# Mutating a nanobody against a bacterial heavy-metal-associated domain protein

The target is a bacterial protein containing a heavy-metal-associated domain: MNDTALKNKVIQTLLDIIPHLEIAHHIPGRIRLRISFSGIESLQGVDLGNHVNQIPGILSVRVNALALSAVVEYDPERLDPGLWEALAGLKDRPEQTKEVVDRLLALWG

The starting binder is a 114-residue nanobody: QVQLVESGGGLVQAEGSLRLSCLVSGDLFEYSSFGWYRQAPGKQREFVARILVSGGTSYADSVRGRFTISKDNSKKTLYLQMGSLQPEDTAVYYCRLEGSPDYWGQGTQVTVSS

The two are predicted to dock like this:
Amino acid sequence: MNDTALKNKVIQTLLDIIPHLEIAHHIPGRIRLRISFSGIESLQGVDLGNHVNQIPGILSVRVNALALSAVVEYDPERLDPGLWEALAGLKDRPEQTKEVVDRLLALWG
Amino acid sequence: QVQLVESGGGLVQAEGSLRLSCLVSGDLFEYSSFGWYRQAPGKQREFVARILVSGGTSYADSVRGRFTISKDNSKKTLYLQMGSLQPEDTAVYYCRLEGSPDYWGQGTQVTVSS
């Protein structure tokens, strides 16, 4: 399996989700994410499958499709809690996208 | 900042084909989703097609099977291949970098004659 192709697919999937993503609750190690109504139609055809589980530091992902939400448990020593905040904020600061993508890619490094 | 410039519009006969291009400046092309929209005289601008960062595509029902959206990251160019064109497809076509803020091109006229 090509690790570069997998990383790129995970990043691309995250970037498709981010414009519709809200943080409902966050403490180090556990974050609840919610997808806005706009995400239902805009993400049609996006494979939201198990690619997220490939991100270093993620321990579990529990999806509630009816509530349009997910709870992610992660190791805050491996995955900086601030990275989640940076990701969720990209819709308001798109100029920071390359920097945040570089931080994500560093997780595999 | 981001600029989008459409090209490829023109006059074409019904059942004909056209390929629209949208050249995008700036650093965000490979990190962004894009759409094509159109506005016919006297009508509201309507969605035509979208391509996501991951490559996923979606289409308005009126164009599904006839139009294909694609992109080339190396050329920073978005495309709309339009086939089986009908007079009802006559409109100004706009490309859009979707987001907040969103960015729009100036539009390119497509006219389909009988």

All structures and changes in binding here are computed, not measured. Numbering runs sequentially along each chain, without an antibody scheme.

Initially, the binder's CDR2 loop (L52, V53, S54) sits against target Q12, L15 and D16, hydrogen-bonding to D16. In CDR1, Y31 rests on target L15, T97 and V101, while L28 joins CDR3's P101 against target P94. This design is our first lead. Mutations always refer to the binder.

## Y31F and S54D

Y31 covers target L15, T97 and V101; S54 touches Q12 and hydrogen-bonds to D16. Would you expect these mutations to destabilise the complex?

Result: Yes, severely, the prediction says. No reliable pose emerges. Aspartate may repel target D16, though tyrosine's lost hydroxyl could also matter.

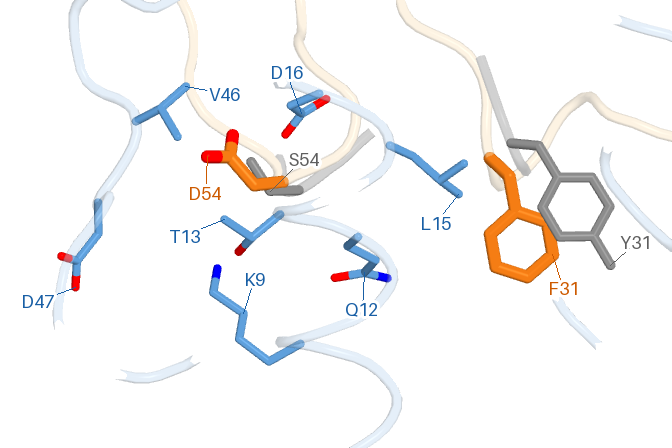
Y31F and S54D overlaid on the earlier pose near target L15 and D16, with old side chains gray, new ones orange and target residues blue. In every panel, a dashed line is a polar contact in that particular model; the discussion ignores those that don't recur across predictions.

## Y31L and L52K

Y31 lies on the target's L15 patch, and L52 against D16. Good or bad for binding?

Result: Predicted to be very bad. The nanobody has no dependable placement, so nothing shows lysine pairing with D16. Leucine may cover too little of the patch.

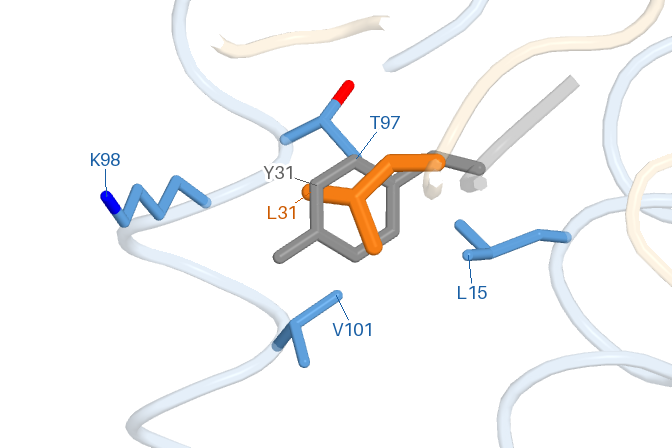
Y31L beside target L15, T97, K98 and V101.

## Y31N, R50F and L52V

Alongside Y31 and L52, this variant changes CDR2's R50, which grazes target S42. Does it compromise recognition?

Result: Yes, predicted recognition suffers badly, with no convincing pose. Small, polar asparagine seems ill-suited to a largely nonpolar patch, but any of these mutations could be responsible.

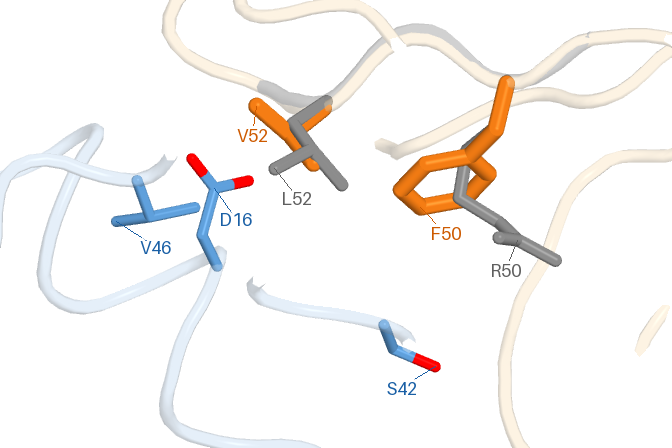
L52V and R50F overlaid on the earlier pose, near target D16, S42 and V46.

## L28Y, Y31I and S54V

L28 touches target P94, Y31 the L15 patch, and S54 Q12 and D16. How does this variant's affinity compare with the current lead's?

Result: It is predicted to fall far short, and its placement is uncertain. Valine lacks serine's hydrogen-bonding hydroxyl, one possible cause among several.

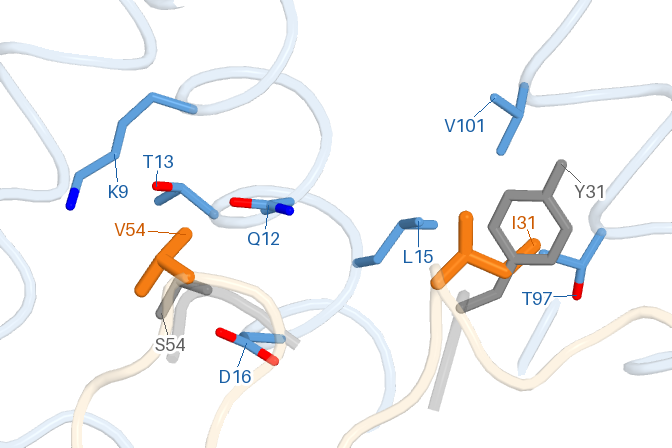
Y31I and S54V near target Q12, L15, D16 and V101.

## Y31P, R50L and L52I

These positions meet target L15, T97 and V101, the edge of S42, and D16, respectively. A help, a hindrance or neither?

Result: A major predicted hindrance, without a trustworthy pose. Proline may distort CDR1. Every variant so far replaces Y31, but never alone.

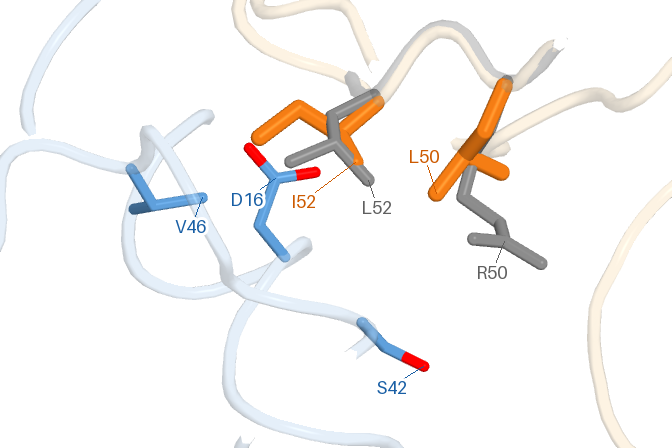
L52I and R50L overlaid on the earlier pose, near target D16, S42 and V46.

## G56I

CDR2's G56 makes no lasting target contact. Would you expect isoleucine to help engagement?

Result: Yes, it should help greatly. I56 reaches target V46, although V53 loses its packing against D16. The likely gain is a hydrophobic contact that glycine cannot offer. This becomes the current lead.

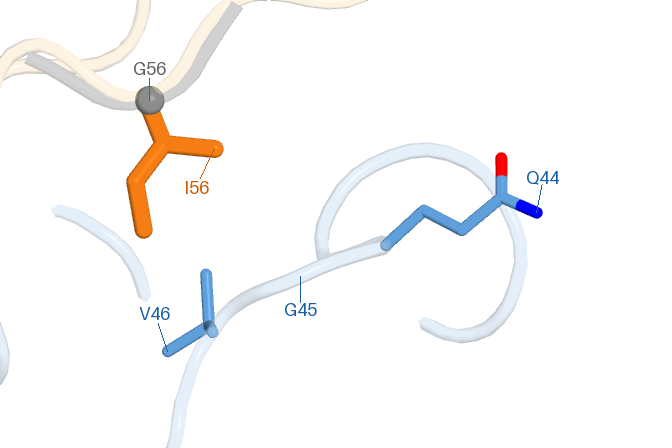
G56I beside target Q44, G45 and V46.

## I56Y and S100Q

I56 rests on target V46, and CDR3's S100 on K91. Would these mutations destabilise the complex?

Result: Yes, it is likely destabilised. Y56 spans target Q44 to V46 and hydrogen-bonds to Q44's backbone, while S54 gains a backbone hydrogen bond with K9. Q100 only skims K91, D92 and P94, a loosening that may outweigh those additions.

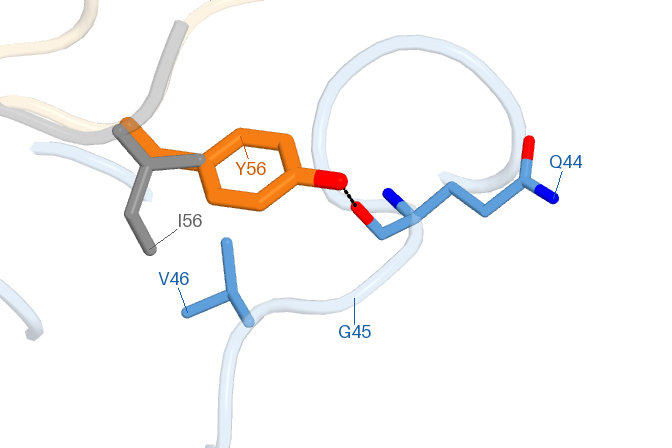
I56Y beside target Q44, G45 and V46.

## L52Y, S54R and S100I

L52 and S54 meet target D16, and S100 touches K91. Good or bad for binding?

Result: Very bad, by prediction, with no credible pose. Two larger side chains may crowd CDR2. The G56I design remains the current lead.

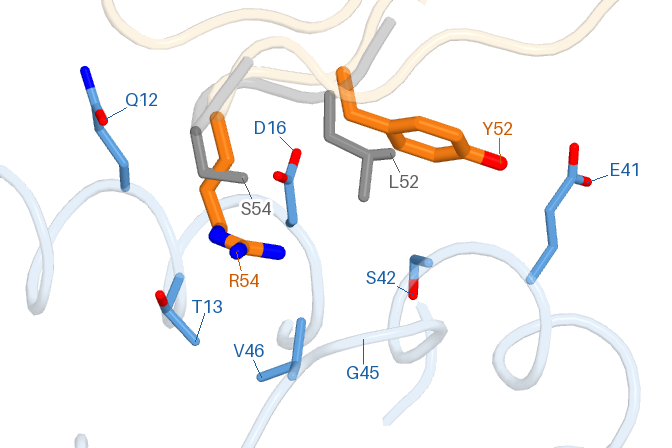
S54R and L52Y near target Q12, D16, S42 and V46.

## L28I and S54R

L28 touches target P94, while S54 hydrogen-bonds to D16. Does this pair compromise recognition?

Result: No, predicted recognition improves, making this the current lead. The pose shifts: I28 moves to target T97, and R54 lies along Q12 and T13, salt-bridging D16. Binder V2, D27 and V53 gain target E95, K98 and D16, respectively, while I56 and S100 lose their packing. Charge pairing or the new seating could explain the gain.

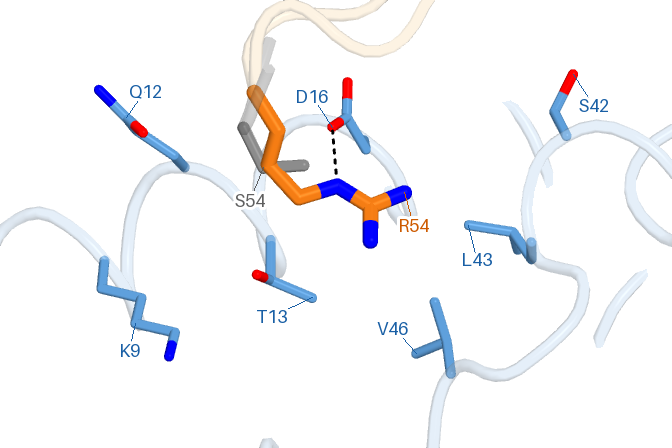
S54R near target Q12, T13 and D16.

## R54W, G99D and Y103L

R54 salt-bridges target D16. In CDR3, G99 brushes target P19 and K91, and Y103 rests on P94. How does affinity compare with the current lead's?

Result: It is expected to be far lower, and no reliable pose appears. Tryptophan cannot form the salt bridge, and both CDR3 changes may add to the damage.

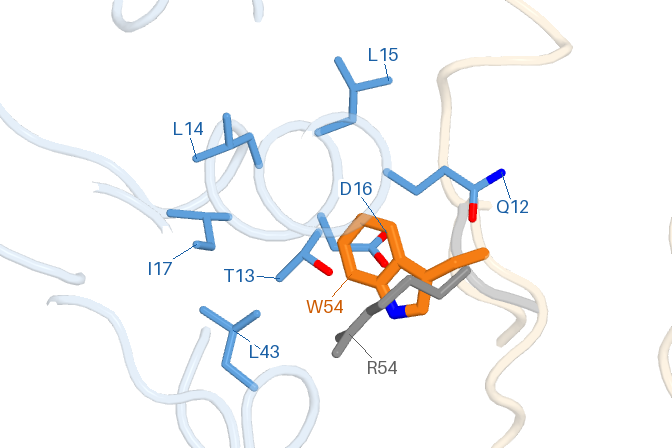
R54W overlaid on the earlier pose, near target Q12, T13 and D16.

## I28L, S33Q and R54S

I28 touches target T97, CDR1's S33 grazes D16, and R54 pairs with D16. Help, hindrance or neither?

Result: A large computed hindrance. The pose shifts, returning L28 to target P94 and I56 to V46; S54 hydrogen-bonds to D16, and Q33 finds no stable partner. Losing the E95, T97 and K98 contacts may be the cost.

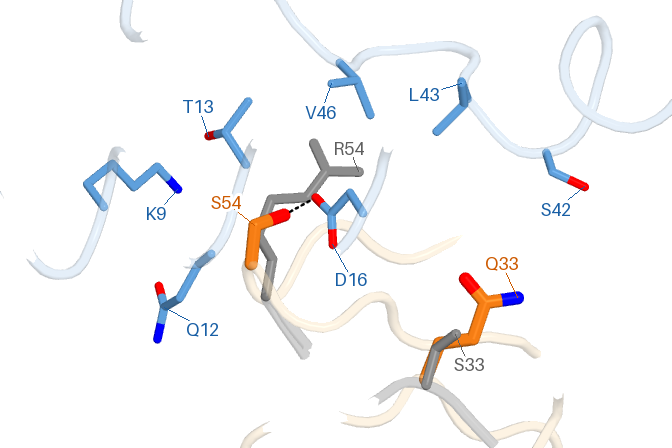
R54S and S33Q near target Q12, D16 and S42.

## R54S, E98D and P101R

R54 pairs with target D16, while CDR3's E98 and P101 only skim P19 and K91, respectively. Should these mutations help engagement?

Result: Yes, they should, and all three carry forward. D98 hydrogen-bonds to target H20 and S42, R50 bonds to S42, and I56 regains V46. S54 hydrogen-bonds to D16, R101 has no lasting contact, and S100 loses a bond to K91's backbone. The new polar network plausibly more than replaces the salt bridge.

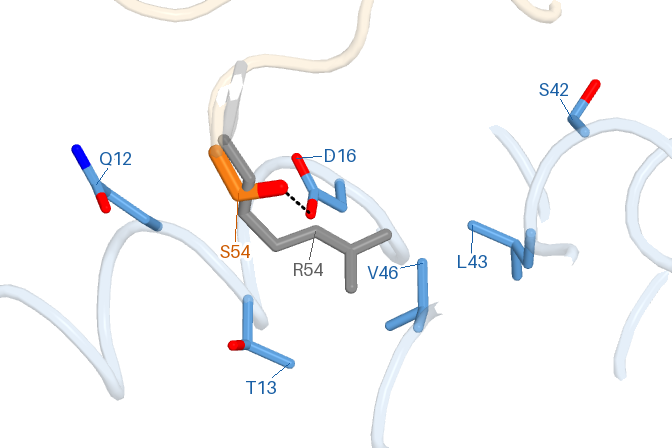
R54S near target Q12, T13 and D16.

## S54D

S54 hydrogen-bonds to target D16 through both backbone and side chain. Would aspartate destabilise the complex?

Result: Yes, it likely does. D54 salt-bridges target K9 and touches Q12, but puts negative charge beside D16, and binder D98 loses its bond to S42. Repulsion and lost hydrogen bonds probably outweigh the new pairing.

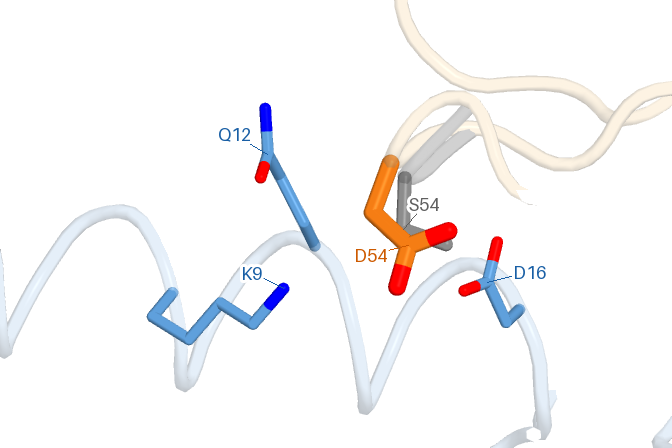
S54D among target K9, Q12 and D16.

## L52F, V53S and I56T

L52 touches target D16, V53 covers Q12 and L15, and I56 meets V46. Good or bad for binding?

Result: Very bad, as modelled. F52 reaches V46 and S53 adds hydrogen bonds to Q12 and D16, but S53 leaves L15 and T56 leaves V46. Nearby contacts rearrange, costing S54's side-chain bond to D16 and D98's bond to H20. Polar replacements seem poor substitutes for hydrophobic packing here.

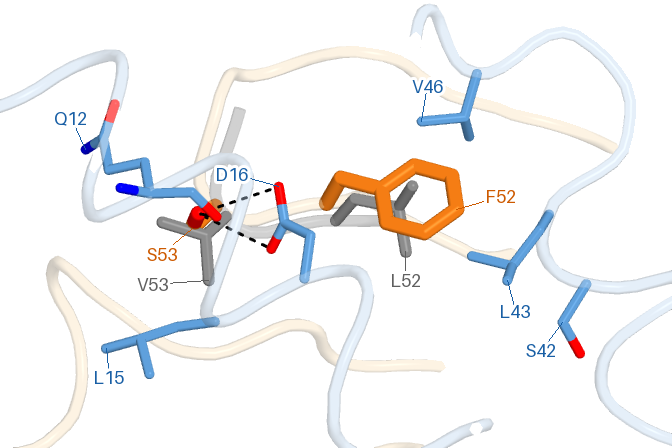
V53S and L52F near target Q12, L15, D16 and V46.

## Y31F and S54Y

Y31 now covers target L15, T97, K98 and V101, and S54 bonds to D16. Is recognition compromised?

Result: Yes, heavily, in the prediction. F31 keeps the same neighbours. Y54 touches K9 and holds D16 only through its backbone, while D98 loses S42. The missing hydrogen bonds may explain the drop, though Y31F is not cleared.

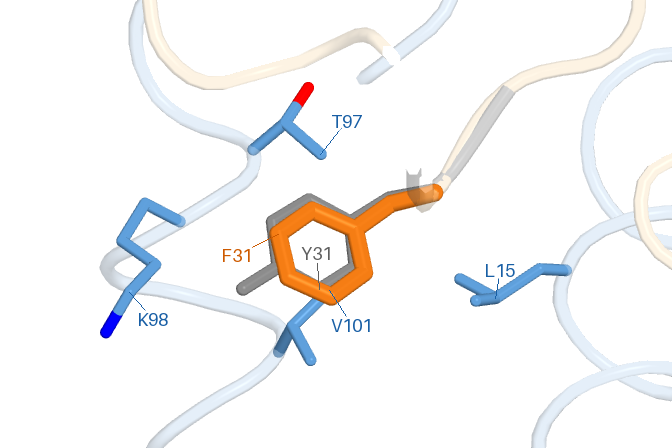
Y31F against target L15, T97, K98 and V101.

## D27Y, L97M and G99S

CDR1's D27 touches target K98; CDR3's L97 meets P94, and G99 skims P19, H20 and K91. How does affinity compare with the current lead's?

Result: It is predicted to be much weaker. Y27 moves to P94 and E95, M97 loses contact, and S99 just brushes K91. Binder V2 and I28 also disengage, suggesting a poorer fit along this helix.

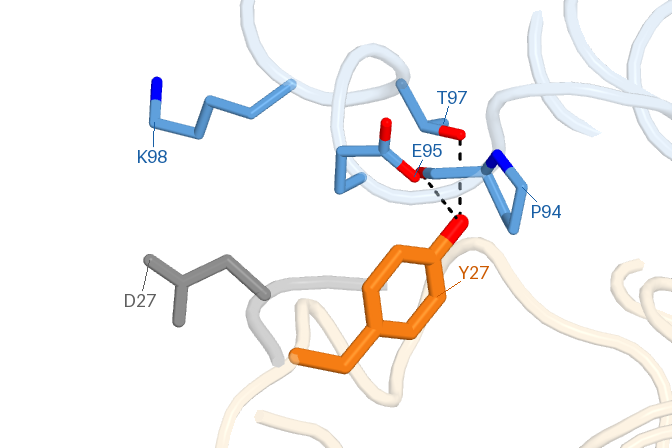
D27Y near target P94, E95, T97 and K98.

## Y31M, R50Q and I56V

Y31 covers the target's L15 patch, R50 bonds to S42, and I56 touches V46. Help, hindrance or neither?

Result: A substantial predicted hindrance. M31 keeps the patch and Q50 bonds to H20 and S42, but V56 leaves V46, merely grazing S42. Binder V2, D27 and I28 lose E95, K98 and T97. Thinner packing on both sides may be responsible.

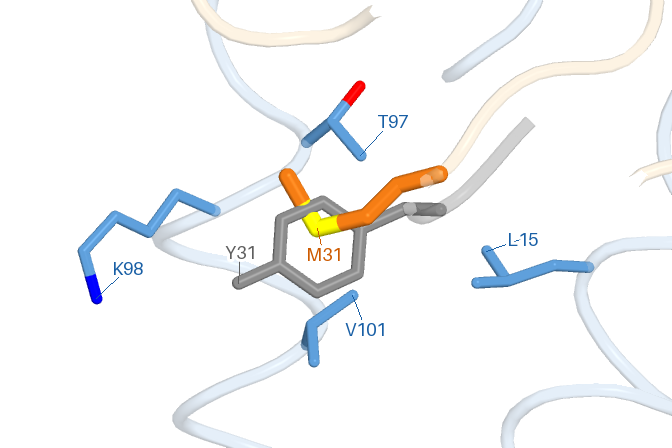
Y31M against target L15, T97, K98 and V101.

## What this target wants

The best design carries L28I, G56I, E98D and P101R. It has a confidently modelled interface and is predicted to bind far better than the start: QVQLVESGGGLVQAEGSLRLSCLVSGDIFEYSSFGWYRQAPGKQREFVARILVSGITSYADSVRGRFTISKDNSKKTLYLQMGSLQPEDTAVYYCRLDGSRDYWGQGTQVTVSS

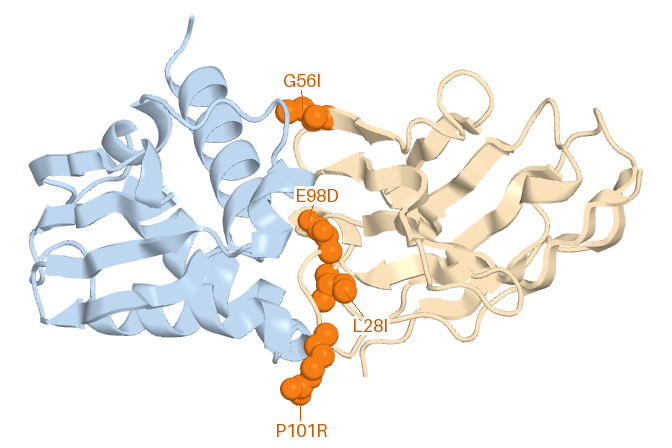
The final complex, with the target pale blue, the binder pale orange and changed side chains as orange spheres.

The predictions favor hydrophobic side chains at binder positions 53 and 56: valine against target L15 and isoleucine against V46, the only gain traced to a single mutation. They also favor keeping Y31 over target L15, T97, K98 and V101, and L52 beside D16, although neither was replaced alone.

Target D16 appears to want a hydrogen-bond donor at binder position 54, with serine or arginine suiting different designs. Polar binder residues D98 and R50 serve target H20 and S42. Binder V2, D27, I28, L97 and Y103 line the target helix from P94 to K98.

The predictions argue against negative charge beside target D16, against variants that make CDR2's hydrophobic residues polar, and against trading established packing for extra hydrogen bonds.